Biochemist: The target is an archaeal phosphomevalonate dehydratase: MKAYRIYKAKTLSFIKGVITGSLMVSNEPISFYGDIDVNSGVVVNKRHDLYGRSLKDKVLLIPHSRGSTVGPYILYSLSKRGLAPKAILSCETDTLLAVGCIISDIWYVHDVPRDLLNKRYDGITVKLTADNGTVILEVHNLKGDIF

The starting nanobody, numbered sequentially along its chain, is: QVQLVESGGGLVQPGGSLRLSCAASGSNFSDNHMGWYRQAPGKQRELVAHISPRGRTYYADSVKGRFTISRDNAKNTVYLQMNSLKPEDTAVYYCNEEDFWSAFAALLGLEVSGSWGQGTQVTVSS

This is the structural model for those sequences.
Amino acid sequence: MKAYRIYKAKTLSFIKGVITGSLMVSNEPISFYGDIDVNSGVVVNKRHDLYGRSLKDKVLLIPHSRGSTVGPYILYSLSKRGLAPKAILSCETDTLLAVGCIISDIWYVHDVPRDLLNKRYDGITVKLTADNGTVILEVHNLKGDIF
Amino acid sequence: QVQLVESGGGLVQPGGSLRLSCAASGSNFSDNHMGWYRQAPGKQRELVAHISPRGRTYYADSVKGRFTISRDNAKNTVYLQMNSLKPEDTAVYYCNEEDFWSAFAALLGLEVSGSWGQGTQVTVSS
Repeated sequence: MKAYRIYKAKTLSFIKGVITGSLMVSNEPISFYGDIDVNSGVVVNKRHDLYGRSLKDKVLLIPHSRGSTVGPYILYSLSKRGLAPKAILSCETDTLLAVGCIISDIWYVHDVPRDLLNKRYDGITVKLTADNGTVILEVHNLKGDIF
Repeated sequence: QVQLVESGGGLVQPGGSLRLSCAASGSNFSDNHMGWYRQAPGKQRELVAHISPRGRTYYADSVKGRFTISRDNAKNTVYLQMNSLKPEDTAVYYCNEEDFWSAFAALLGLEVSGSWGQGTQVTVSS
């Protein structure tokens, strides 16, 4: 039997399908306008816990974003450059970010349980299954962890 | 300059189907979001369906499950397949090319500025 944890979160009702990716965990809110270099897709804020890391193709998990109308435009610019994450997972809901994700072809997942907001899950492969406004997150067991 | 030509409207009985087309010229169509809007007499123009450059779609609740938006980037054309039509769908239908800010505004339910074509009339009546 494979050991893994299942988490439940919410998404937009029209999002349906399955994605798999590497989880990128931050304990800090992210400002897409202030923290990300749009030309590289890399976190350039030296004080951020993701400093130096690329968002490209990641399943990004954050506690929440710092809201702004400019942040969604940065996500759109990243998407056009092929540098955007596959999904943004947030413990809280941000309507402006959600709309930005729709436009940018990024999955926006909200109400993610805070138990998942833990650096030990950083880099773990996750499987997201979305249907009818619900997302099932399968987080595979870490080496040596017992769920 | 951007020119948009809507076609495919007509008179149809309730439960019927129509396929609308929108041909765009003078634009970089494949990089743009496209939207179908409608305006009934005495009402504000509303977003009906939206499609991103990569094919991601959005539908107003009133048409979800009945309408399908699609695009053909080779022909610079966007389509709206309308099934199970109701009298409430009676309106002039317009398409529009949306830059990021126009798409952002439309999805938030705000007024969308831009150039509008003449539209195509859809009438659903027994």

Structural biologist: All structures and outcomes here are computed predictions and may not reflect real binding.

Biochemist: In the binder's CDR2, R54 hydrogen-bonds to target S79 and rests against D105. Is R54Y predicted to bind less or more avidly?

Structural biologist: Less avidly, with no reliable placement on the target. Tyrosine may lack the reach and positive charge that suit this polar patch.

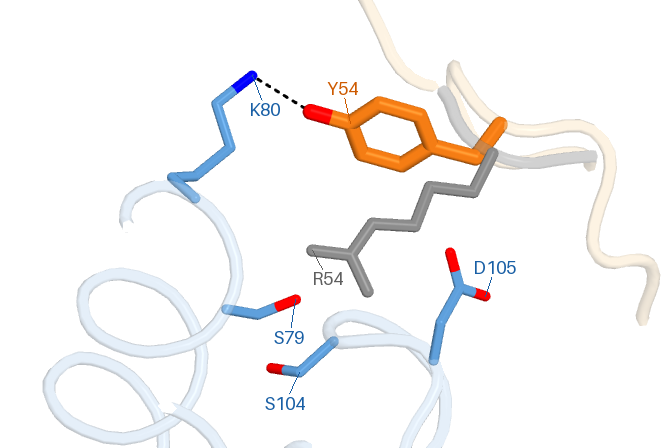
R54Y near target S79 and D105, with the old side chain gray, the new one orange and target residues blue. These views use one predicted model apiece and draw its polar contacts as dashes; the discussion ignores those that don't recur across predictions.

Biochemist: CDR3's F104 lies against target P72, L96, V99 and I103. Is F104V worth pursuing?

Structural biologist: No, predicted binding is worse, and its position becomes uncertain. Valine is probably too short to span these hydrophobic helical residues.

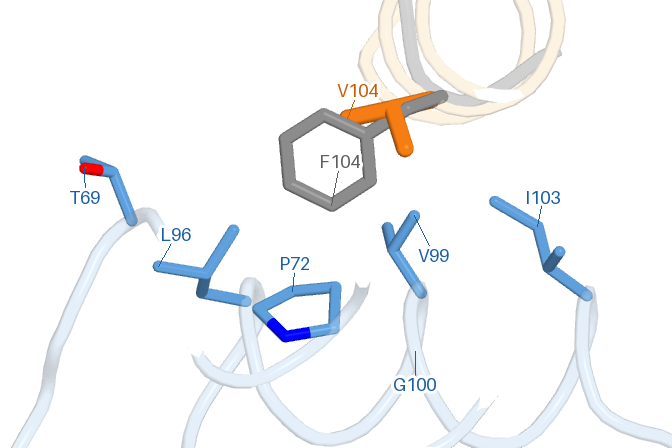
F104V beside target P72, L96, V99 and I103.

Biochemist: CDR1's H33 touches target I103. Is H33N predicted to strengthen or weaken binding?

Structural biologist: To strengthen it, so this becomes the template for further substitutions. The compact amide hydrogen-bonds to I103's backbone and may improve the seating, since the backbones of binder D31 and R54 gain bonds to target K80 and D105.

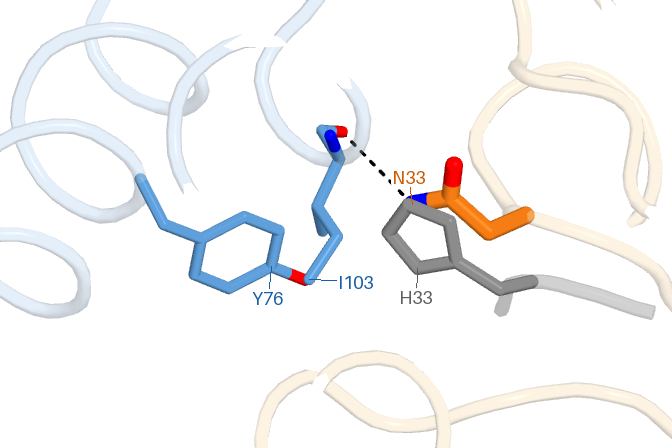
H33N beside target Y76 and I103.

Biochemist: D31W, N33S, F104Y and L107I alter the binder's links to target K80, I103 and the hydrophobic patch around V99. How does predicted avidity compare?

Structural biologist: It is far lower, with no dependable pose. Burying a tyrosine hydroxyl could be costly, but no substitution is isolated.

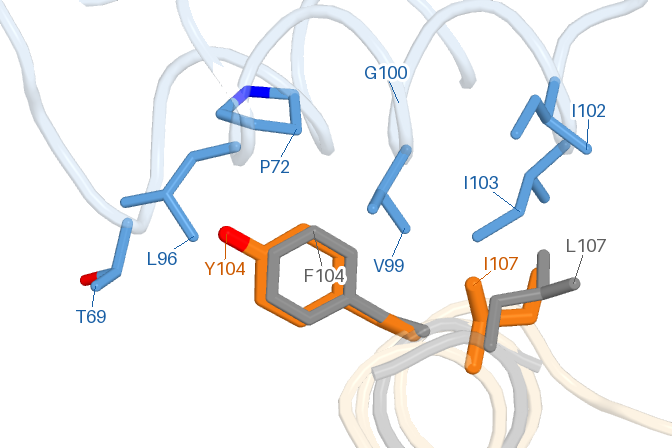
F104Y and L107I around target V99 and I103.

Biochemist: Binder R54 and R56 bond to target D105, Y58 touches F14, and F100 meets P72, Y73, Y76 and I103. Is R54S with R56L, Y58A and F100L promising?

Structural biologist: No, predicted binding is far worse and the docking uncertain. Losing two charges and two rings together may remove too much.

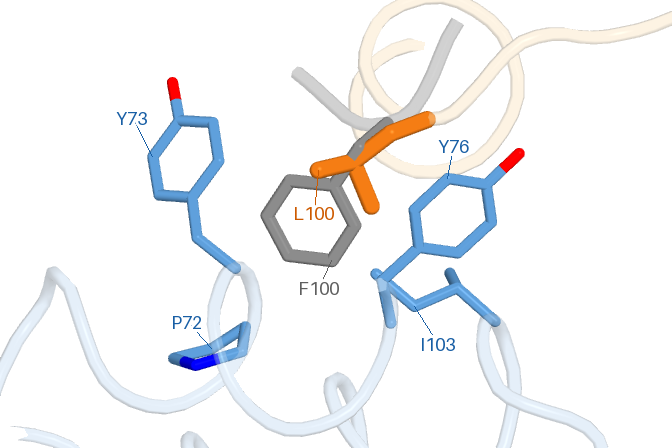
F100L beside target P72, Y73, Y76 and I103.

Biochemist: Binder P53 grazes target D105, while F100, F104 and L108 cover the helices. Should P53I, F100T, F104V and L108F strengthen or weaken binding?

Structural biologist: They are predicted to weaken it greatly, leaving no trustworthy pose. F104V is unfavorable alone, and the others may compound it.

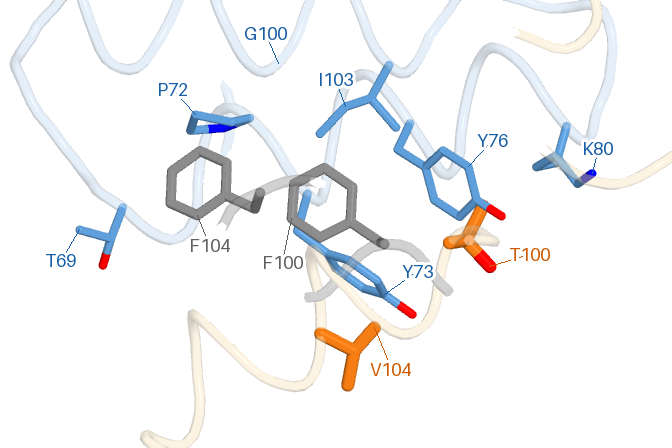
F104V and F100T near target P72, Y76 and I103, overlaid on the template's pose.

Biochemist: Does F104M, replacing the ring against target P72, L96, V99 and I103, bind less or more avidly?

Structural biologist: About equally in the prediction, so the template stays. Methionine keeps all those neighbors except L96, suggesting that hydrophobic reach matters more than aromaticity.

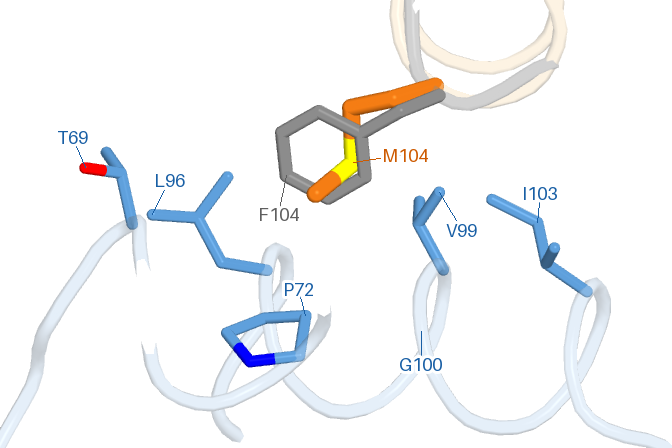
F104M beside target P72, L96, V99 and I103.

Biochemist: Binder D31 and R54 bond to target K80 and D105, T57 brushes F14, and Y58 leans on it. Is D31E with R54F, T57L and Y58S worth pursuing?

Structural biologist: No, predicted binding is far worse, with no settled pose. R54F recalls the unfavorable R54Y, though any of these could contribute.

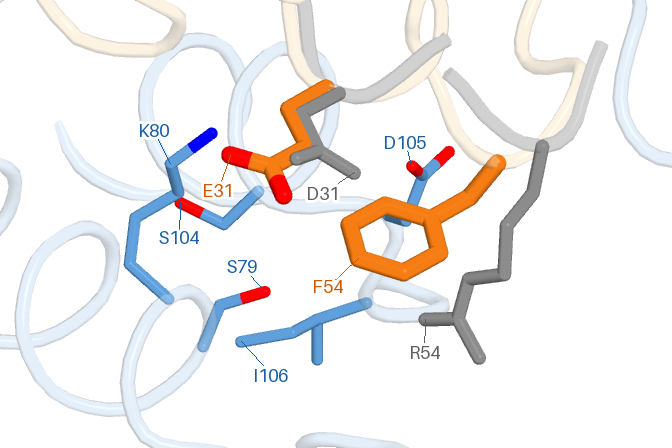
R54F and D31E near target K80 and D105, overlaid on the template's pose.

Biochemist: Binder T57 skims target F14, while A103, F104 and L107 surround target I103. What is expected of T57S, A103W, F104Y and L107E?

Structural biologist: Much weaker binding and an unreliable placement. Crowding by tryptophan or a charge on hydrophobic surface could each explain it.

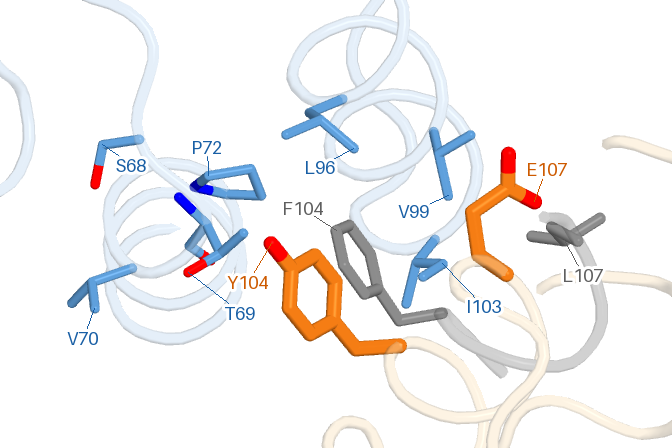
F104Y and L107E near target V99 and I103, overlaid on the template's pose.

Biochemist: Binder R54 lies along target D105 and bonds to it through its backbone. Is R54M predicted to bind less or more avidly?

Structural biologist: Far less, without a convincing pose. Methionine is long and flexible but neutral, which points to a role for positive charge.

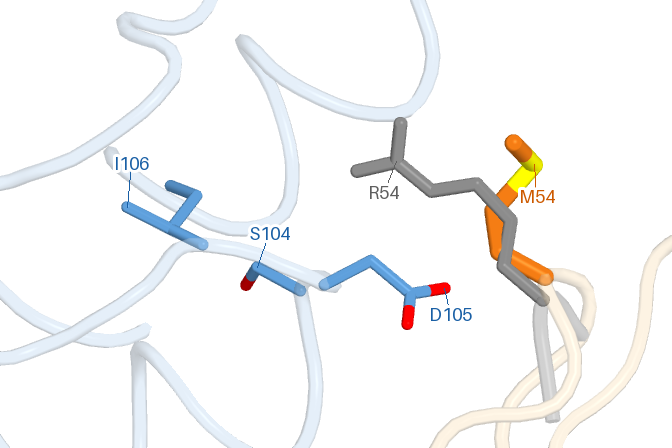
R54M beside target S104, D105 and I106.

Biochemist: Binder S52 and R54 bond to target D105, and L107 and L108 flank V99. Are S52Y, R54D, L107F and L108N worth pursuing together?

Structural biologist: No, predicted binding is far worse and the pose unresolved. Aspartate may repel D105, and asparagine sacrifices hydrophobic surface, but their effects cannot be separated.

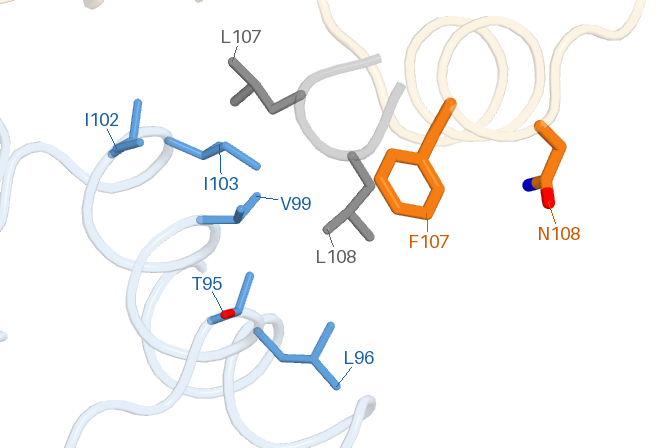
L107F and L108N near target L96, V99 and I102, overlaid on the template's pose.

Biochemist: Binder D31 bonds to target K80 through its backbone. Does D31G strengthen or weaken binding?

Structural biologist: Neither; predicted binding is about the same, and the template stays. Glycine only brushes K80, and binder R56 stops packing against target D105, so both contacts seem dispensable.

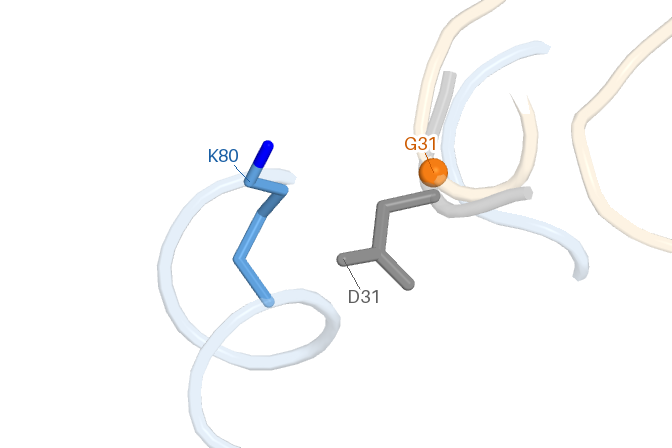
D31G beside target K80.

Biochemist: Binder R56 bonds to target D105's backbone and lies against D105 and W107. Is R56G expected to bind less or more avidly?

Structural biologist: More avidly, making it the template. Glycine's backbone bonds to D105, while binder R54 gains bonds to target S79 and S104's backbone. Removing one arginine may let its neighbor settle.

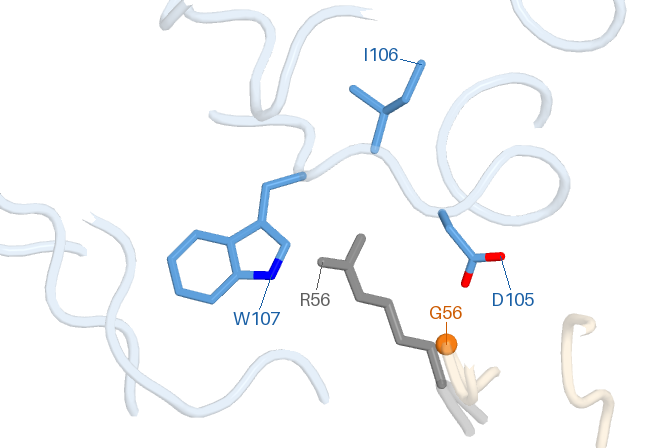
R56G beside target D105, I106 and W107.

Biochemist: Binder R54 now salt-bridges target D105, which G56 also binds; Y58 touches F14 and I102, and F100 the helices. Is R54W with G56A, Y58R and F100L promising?

Structural biologist: No, predicted binding is far worse, with no credible docking. Losing the salt bridge and two aromatic contacts may all contribute.

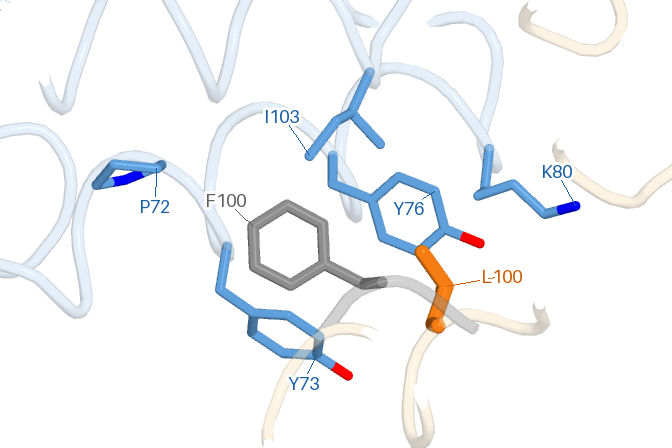
F100L near target P72, Y73, Y76 and I103, overlaid on the template's pose.

Biochemist: In this template, binder N33 only grazes target Y76 and I103. Is N33W predicted to strengthen or weaken binding?

Structural biologist: To weaken it. Tryptophan packs against both, but binder R54 loses its backbone bond and packing with target D105. The bulk may displace CDR2.

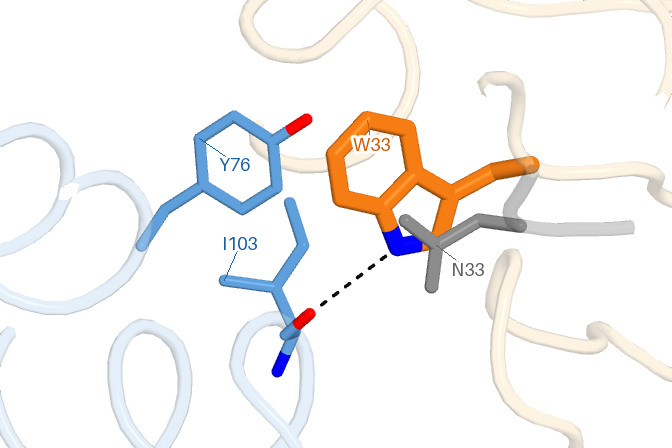
N33W beside target Y76 and I103.

Biochemist: Binder R54 and G56 hold target D105, while N32 and A105 make no lasting contact. Do N32K, R54K, G56M and A105K lower or raise predicted avidity?

Structural biologist: They raise it greatly, giving a new template. Methionine packs against target I102, D105, I106 and W107. Binder K54 keeps its charge and backbone bond to D105, though not the salt bridge, and N33 regains its bond to target I103. The other new lysines make no stable contact. Methionine's packing is a plausible cause, but is not isolated.

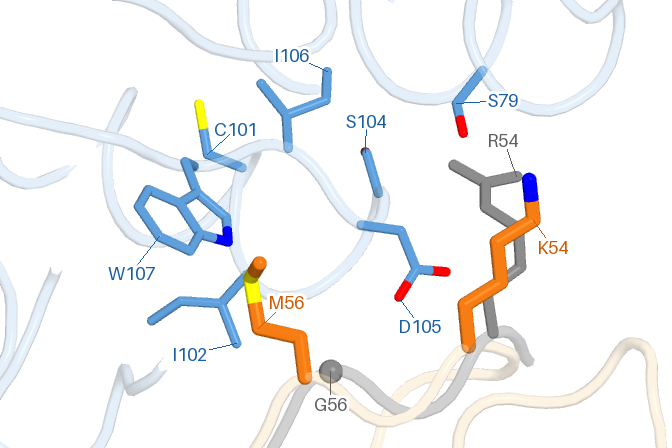
G56M and R54K near target I102, D105, I106 and W107.

Biochemist: Binder A103 sits against target I103. Is A103G worth pursuing?

Structural biologist: No, predicted binding is worse. Glycine scarcely reaches I103, so the methyl probably supplies useful packing and may steady CDR3.

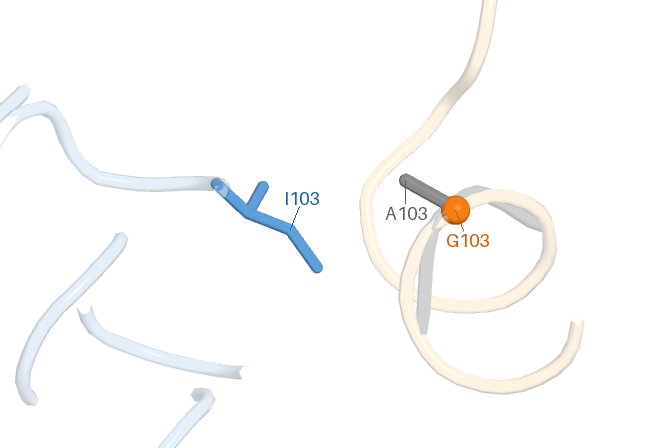
A103G beside target I103.

Biochemist: Binder F100 contacts target P72, Y73, Y76 and I103. Should F100W strengthen or weaken binding?

Structural biologist: It is predicted to weaken it greatly. Tryptophan keeps the first three but loses I103, and binder W101 loses target Y73. The larger ring apparently disturbs the fit.

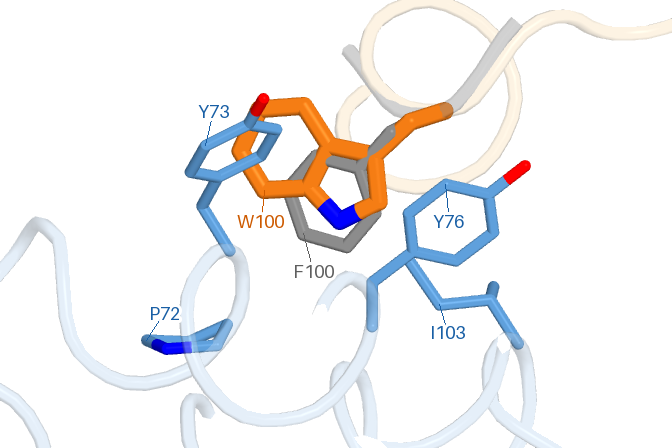
F100W beside target P72, Y73, Y76 and I103.

Biochemist: Which design is best overall?

Structural biologist: The one carrying N32K, H33N, R54K, R56M and A105K, predicted to bind far better than the start: QVQLVESGGGLVQPGGSLRLSCAASGSNFSDKNMGWYRQAPGKQRELVAHISPKGMTYYADSVKGRFTISRDNAKNTVYLQMNSLKPEDTAVYYCNEEDFWSAFKALLGLEVSGSWGQGTQVTVSS

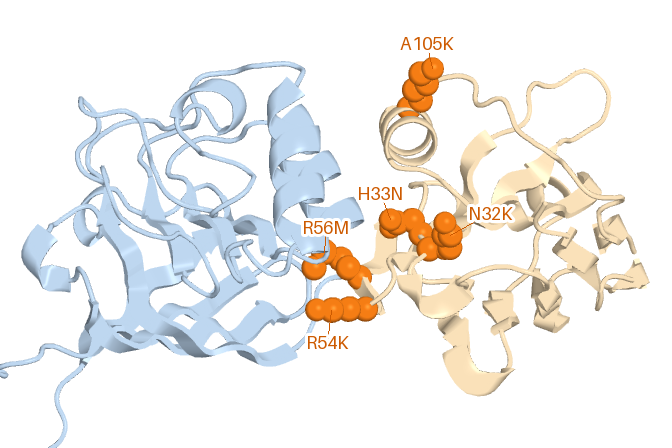
The final complex, with the target pale blue, the binder pale orange and side chains differing from the start as orange spheres.

Biochemist: What does this target want from a binder?

Structural biologist: The predictions favor a closely fitted hydrophobic CDR3. Binder F100 and W101 cover the helix bearing target Y73, while A103, F104, L107 and L108 cover the patch from L96 to I103. Position 100 prefers phenylalanine to tryptophan, 103 alanine to glycine, and 104 a long hydrophobe, phenylalanine or methionine.

Around that core, they favor asparagine at binder 33 for target I103's backbone, and arginine or lysine at 54 beside target D105. The best design also has S52 bonding to D105, M56 reaching target W107, and Y58 and Y59 against target F14, though these are not tested singly. They disfavor neutral hydrophobes at 54, tryptophan at 33 or 100, a short side chain at 104, and replacing several core contacts at once.